Shaping a minibinder for a DNA alkylation repair enzyme

The starting design is a 94-residue minibinder that lays helices 2 and 5 against its target, a DNA alkylation repair enzyme from the Terrabacteria group.

Target: MKKWFIFDDMEKIKKLIVSKSWWDTVDALDELVGHLLLTGRKQATENDSTAYEQVKTLVKEWAQAENFWIRRIAIDCQLSFKNQTDLELLSYTIEKNLLGSSFADEFFITKAIGWALRDLAKTNSAWVIKFIEEHENKMAKLSIREASKHL

Starting design: SYEEEFDRIMNEQNWPDNPEVPWWVRFAVILLKKKRKKGLKYMLKALKIVAKGDENDPKGVVKKLKKFRKKVKNKYAKRVIQLTIDVIKAVADL

Backbone model:
């Protein structure tokens, strides 16, 4: 039986998010995207990067979606990844949502950015400190405050 | 305990890491595990419905989950079961 059923349903998942846009429901769905990322990374270490590249492409697209709940999932899908965090992907998803983006002032986006950075800081504070230093002129104050909470 | 039984079922099936299991099953059990703390006995019952279901018949599993959901009084558990149904339908193209 084929086990890689990863992205044919991207539009169906987007429609579900839009129609069921409760913040606690959306946060449950970020766990699914995170699971796909981790599964894809495991297969990439076994010299098959197809799934990982598909999930990563999805996450990059979602980081720029017209629906901010979809953007929030892109930012927060790596919560609790610790040392497994794809830092380039995380940086991409956050940078697409800083000052100048469509939802830069949206509370749920600025909170998601802060939360993702605060969580990563638990295991990689040096990277988070550097990220804030490099981007603070584009970051919302809420995002900086949340990201810095335990630094 | 309910948590031990939940974990036993998850380990027996090697969910969610088993590549032999369709994604609609894997996503359903990920959600049930993630959201189980506030309604563990309800989430265990929902997990058993998924576990006993035919992986080639997601529509049948959805039907059983809908029937169970109607009997659930706990507002939180009802919402998680509904989300589980919606995810199965989206991923399995129902």
């Amino acid at each position: 039986m084929k086990k890689w059923f990863i992205f044919d349903d991207m539009e169906k998942i987007k429609k579900l998010i839009v129609s069921k846009s409760w913040w606690d429901t959306v946060d449950a769905l970020d766990e699914l995207v995170g699971h796909l990322l981790l599964t894809g990374r495991k297969q990439a270490t076994e010299n098959d990067s197809t799934a990982y590249e598909q999930v990563k492409t999805l996450v990059k697209e979602w980081a720029q979606a017209e629906n901010f709940w979809i953007r929030r999932i892109a930012i927060d899908c790596q919560l609790s990844f610790k040392n497994q965090t794809d830092l380039e992907l995380l940086s991409y998803t956050i940078e697409k949502n800083l000052l100048g983006s469509s939802f830069a002032d949206e509370f749920f986006i600025t909170k998601a950015i802060g939360w993702a950075l605060r969580d990563l800081a638990k295991t990689n504070s040096a990277w988070v400190i550097k990220f804030i230093e490099e981007h603070e002129n584009k970051m919302a104050k809420l995002s900086i405050r949340e990201a810095s909470k335990h630094l | 305990s309910y948590e031990e039984e939940f974990d036993r079922i998850m380990n027996e099936q090697n969910w969610p890491d088993n590549p032999e299991v369709p994604w609609w099953v894997r996503f359903a059990v990920i959600l049930l595990k993630k959201k189980r703390k506030k309604g563990l006995k309800y989430m265990l019952k929902a997990l058993k419905i998924v576990a006993k279901g035919d992986e080639n018949d997601p529509k049948g599993v959805v039907k059983k989950l809908k029937k169970f959901r109607k009997k659930v009084k706990n507002k939180y558990a009802k919402r998680v079961i509904q989300l589980t149904i919606d995810v199965i339908k989206a991923v399995a193209d129902l």

On binder helix 2, W23, F27 and I30 cover the patch around target L32, H35 and L36, while K34 forms a salt bridge with target E31. Helix 5 reaches target K20, W22 and T25. All structures here, and the effects of every replacement, are computed rather than measured. Each design is made from the best design so far and compared with it.

1. Binder P22 sits in a loop with no lasting target contact. If I introduce P22W, does binding go down? Prediction: yes, it drops. No reliable pose emerges, and P22 stays. Contacts don't explain the loss, though proline's stiffness may help shape the loop.

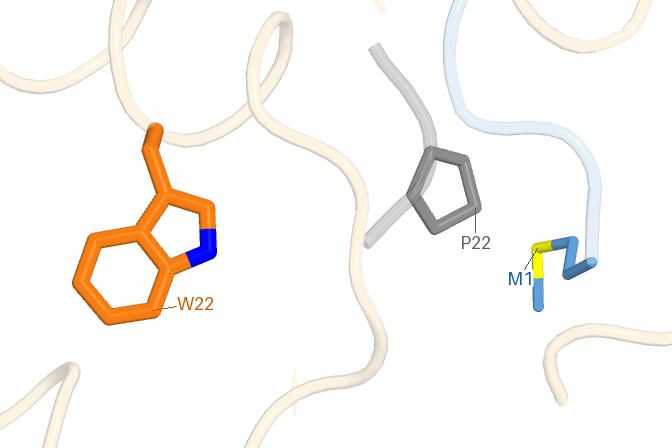
P22W overlaid on the earlier pose near target M1, with the old side chain gray, the new one orange and the target blue. Each close-up shows one of several predicted models, with close polar atoms joined by dashes; the text follows the consensus of the predictions, so the two can differ.

2. Binder V91, on helix 5, only grazes target D9. What is the expected outcome of V91F? Prediction: probably improved binding. The ring settles against target D9, K12 and I13, likely filling space valine cannot reach. Binder L31 loses touch with target A28 and L32, but F91 is carried forward.

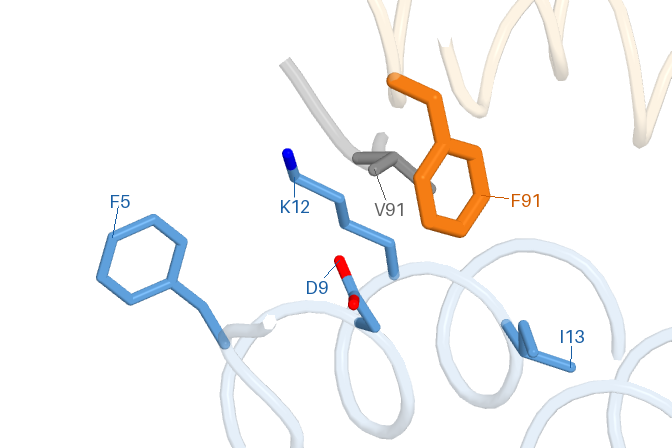
V91F beside target F5, D9, K12 and I13.

3. Binder loop residue P19 has no consistent partner, while K35, on helix 2, touches target D24 and A28 and hydrogen-bonds to the D24 backbone. Does P19E with K35D improve binding, or is it a liability? Prediction: it's a major liability. The pose becomes uncertain, and neither is kept. Aspartate may be repelled by target D24 and D27, though the replacements aren't tested separately.

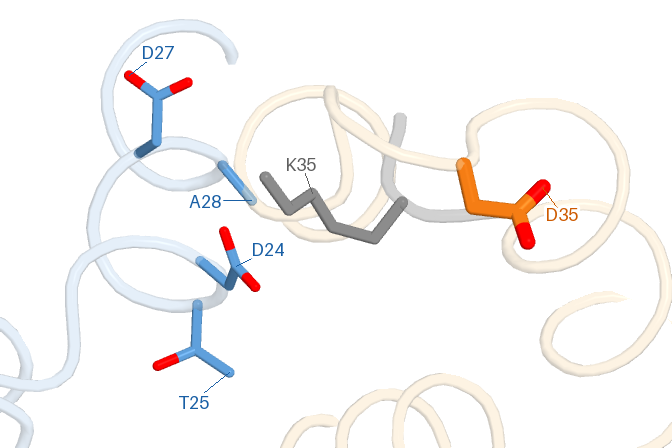
K35D overlaid on the earlier pose, with target D24, T25, D27 and A28.

4. Binder F27, on helix 2, rests on target L32 and L36. If I introduce F27H, does binding go down? Prediction: yes, it drops sharply. The binder finds no convincing placement, probably because polar histidine suits these greasy leucines poorly. F27 stays.

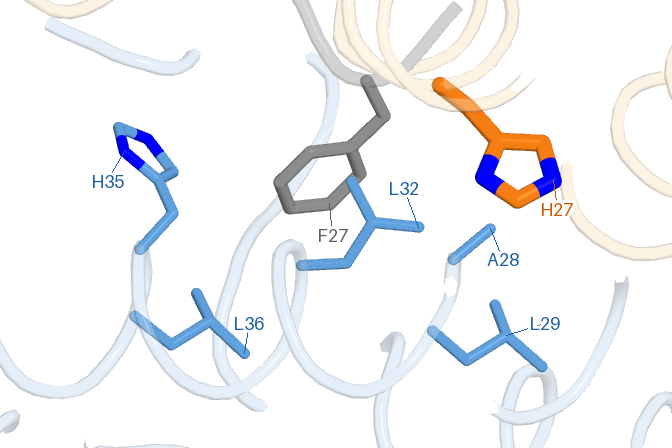
F27H among target A28, L29, L32, H35 and L36.

5. Binder P16 leans on target H35 from a loop. What should we expect from P16L? Prediction: probably much improved binding. Leucine touches the same histidine, and binder K34 gains close contact with target E31. That hardly explains so large a gain, though a more flexible loop may seat better. L16 is carried forward.

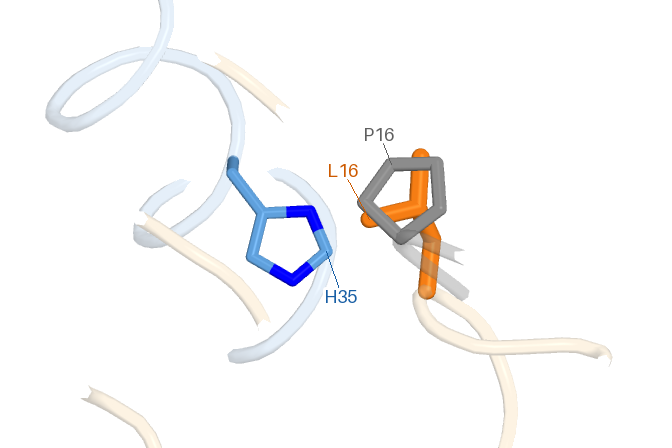
P16L next to target H35.

6. Binder K35 now touches target T25 and A28, bonds to the D24 backbone and pairs with D27. Binder A90, on helix 5, makes a backbone hydrogen bond with target K12. Do K35Q and A90Y together help binding or hurt it? Prediction: they hurt it badly. Glutamine retains only target A28, while tyrosine reaches target K15 and L16. Binder R26 and K38 pick up target H35 and D24, respectively. Lost lysine bonds or tyrosine's bulk could be responsible, and neither replacement is kept.

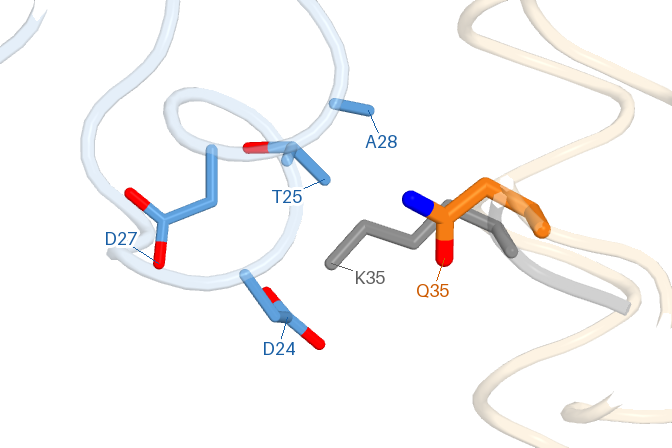
K35Q with target D24, T25, D27 and A28.

7. Binder F27 still spans target L32 and L36. If I introduce F27V, does binding fall? Prediction: yes, steeply. Valine reaches only target L32, apparently too short for the patch. Binder K34 gains polar contacts, but binder W23 loses target T39, and the salt bridges from binder K35 and R79 break. F27 stays.

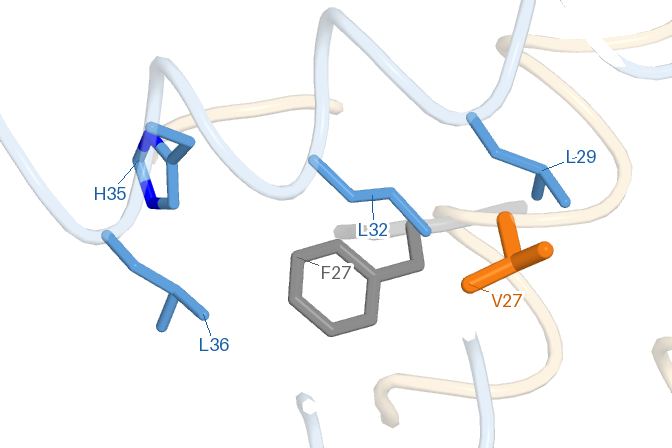
F27V facing target L29, L32, H35 and L36.

8. On helix 2, binder W23 contacts target W4, H35, L36 and T39, and binder L31 touches target A28. What is the expected outcome of W23L with L31V? Prediction: probably improved binding. L23 meets target D9 and L36, and V31 keeps target A28. Binder R26 now hydrogen-bonds to target H35, and binder F27 reaches target I13. Smaller side chains may let the helix nestle closer. Both are carried forward, and neither can take sole credit.

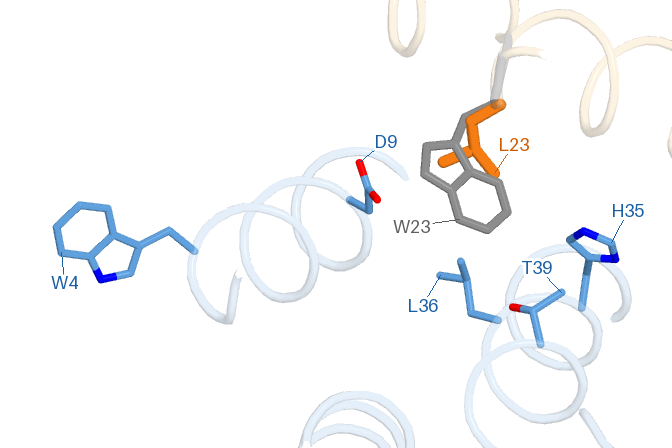
W23L with target W4, D9, H35, L36 and T39.

9. Binder F27 now lies against target I13, L32, H35 and L36. Does F27L improve binding, or is it a liability? Prediction: it's a serious liability. Leucine loses target I13 and L36. Taken with histidine and valine, this suggests the site needs both size and nonpolar character. F27 stays.

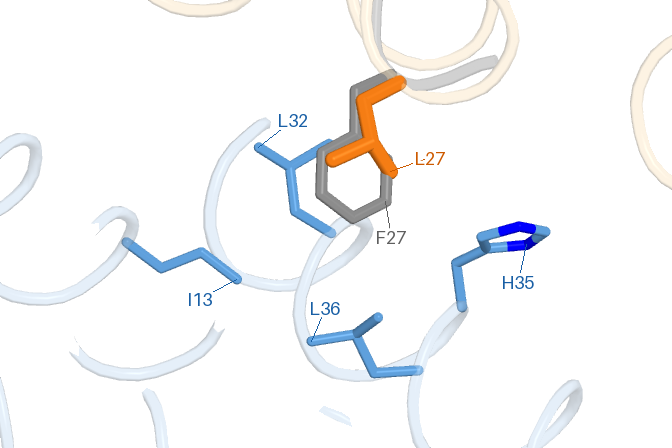
F27L among target I13, L32, H35 and L36.

10. Binder A90 offers only its backbone hydrogen bond with target K12. If I introduce A90M, does binding go down? Prediction: no, it holds about steady. Methionine keeps the bond and lies along target K12, K15 and L16. The cost of ordering a flexible side chain may cancel the added contact. A90 stays.

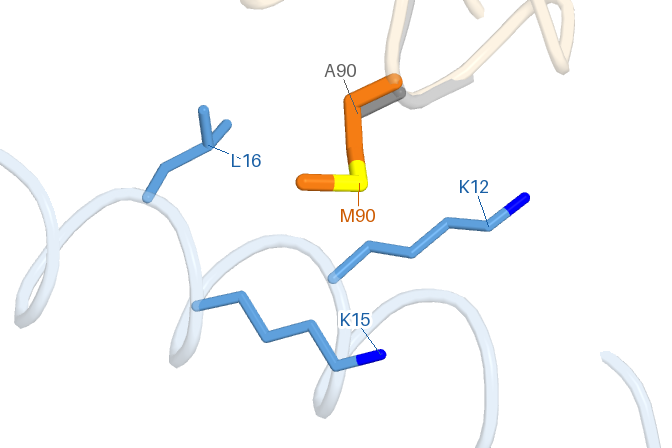
A90M beside target K12, K15 and L16.

11. Binder R26, on helix 2, hydrogen-bonds to target H35. Binder R79, on helix 5, rests on target W22 and pairs with target D24. What should we expect from R26E with R79A? Prediction: probably greatly diminished binding. No dependable pose remains. Removing positive charge may be costly against this acidic face, though the blame can't be divided. Both arginines stay.

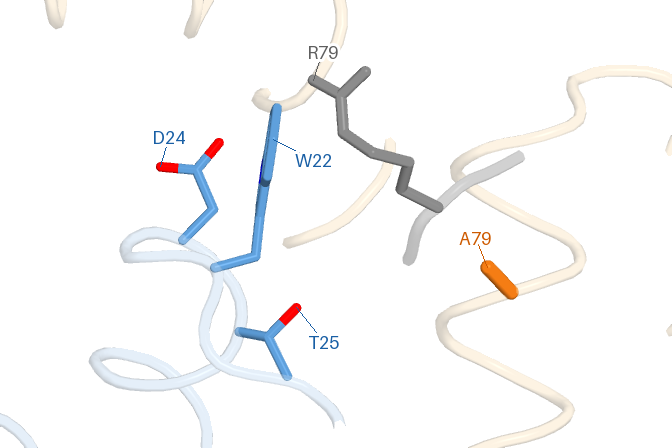
R79A near target W22, D24 and T25.

12. Binder I30, on helix 2, fits against target E31, L32 and H35. Does I30N help binding or hurt it? Prediction: it hurts a great deal. Asparagine trades that fit for a hydrogen bond to target E31, likely poor compensation for lost nonpolar contact. Binder K34 gains target D27, but binder R26, F27 and Y76 lose contacts. I30 stays.

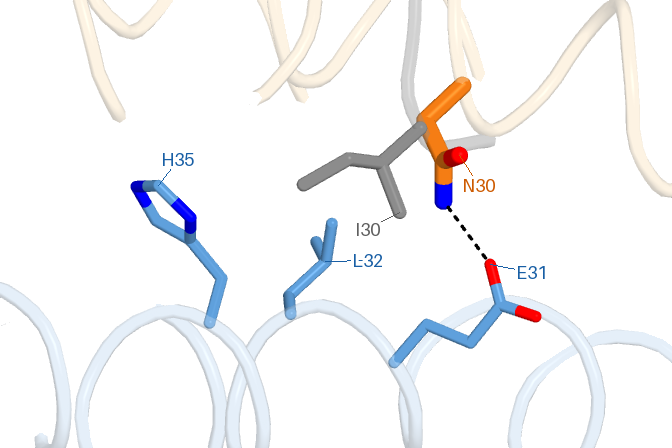
I30N with target E31, L32 and H35.

13. Binder I30 therefore still meets target E31, L32 and H35. If I introduce I30F, does binding go down? Prediction: yes, it drops sharply. The ring touches the same residues, but the pose shifts. Binder R26 swaps target H35 for the backbone of target K3, and binder F27 loses target I13 and H35. Phenylalanine seems too bulky, and I30 stays.

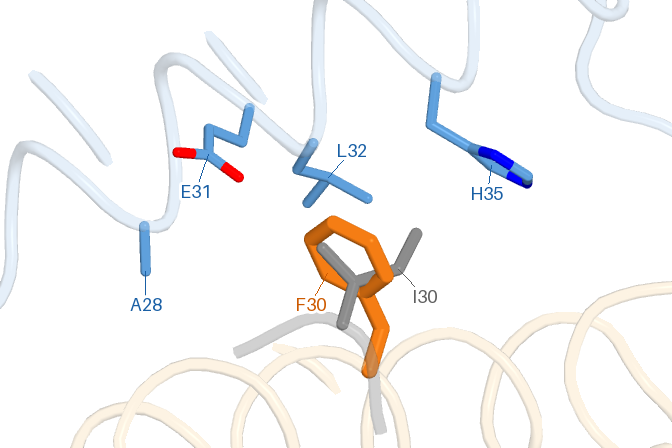
I30F with target A28, E31, L32 and H35.

14. Binder loop residue N14 has no stable contact, while binder K35 engages target D24, D27 and A28. What is the expected outcome of N14D with K35F? Prediction: probably diminished binding. D14 finds no partner either. F35 touches target D24, T25 and A28 without lysine's hydrogen bond or salt bridge, and binder F27 loses target I13. The missing bonds are a plausible cause, though N14D may contribute. Neither is kept.

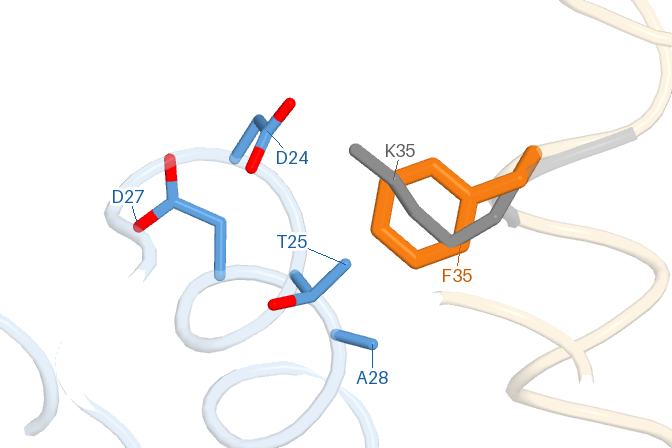
K35F beside target D24, T25, D27 and A28.

15. Binder R79 contacts target W22 and forms a salt bridge with target D24. Does R79E improve binding, or is it a liability? Prediction: neither; it's roughly neutral. Glutamate keeps the tryptophan contact, so the lost bridge seems dispensable. That casts suspicion on R26E in design 11, although alanine at 79 might also be too short. R79 stays.

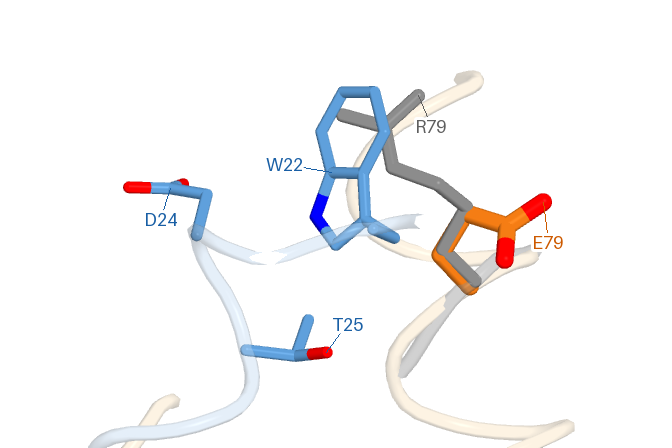
R79E near target W22, D24 and T25.

16. Binder K34, on helix 2, touches target A28 and pairs with target E31. If I introduce K34L, does binding fall? Prediction: yes, by a lot. Leucine retains only target A28, suggesting that lysine's charge and reach toward the glutamate matter. K34 stays.

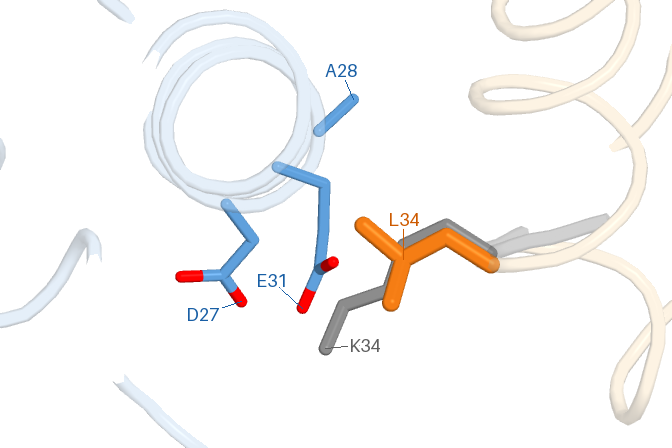
K34L with target D27, A28 and E31.

The best overall is design 8, which carries P16L, W23L, L31V and V91F. Its interface is confidently modelled, and it is predicted to bind far better than the start.

Final design: SYEEEFDRIMNEQNWLDNPEVPLWVRFAVIVLKKKRKKGLKYMLKALKIVAKGDENDPKGVVKKLKKFRKKVKNKYAKRVIQLTIDVIKAFADL

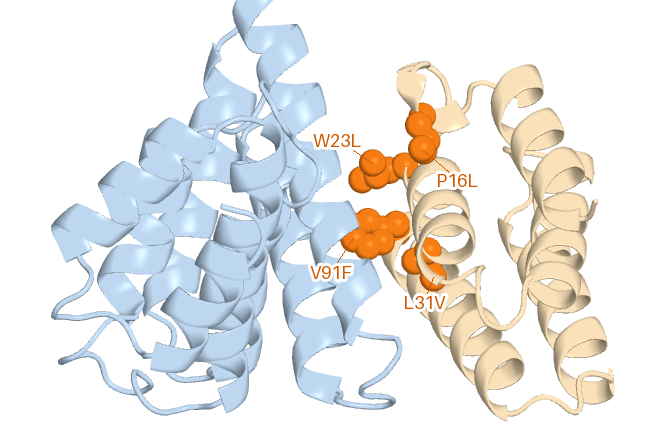
The final complex, with the target pale blue, the binder pale orange and side chains that differ from the start as orange spheres.

So what does this target want? The predictions favor a closely fitted nonpolar center on binder helix 2: phenylalanine at 27 across target I13, L32, H35 and L36, with isoleucine at 30 beside it. Around that center, they favor lysines at 34 and 35 facing target E31 and D27, and probably arginine at 26 for target H35. They also prefer leucine at binder position 16, the smaller L23 and V31 as a pair, and phenylalanine at 91 against target D9, K12 and I13.

Binder positions 79 and 90 appear more forgiving. The predictions argue against a smaller or more polar residue at 27, a polar or bulky one at 30, tryptophan in place of P22, and stripping positive charge from the contact face of helix 2.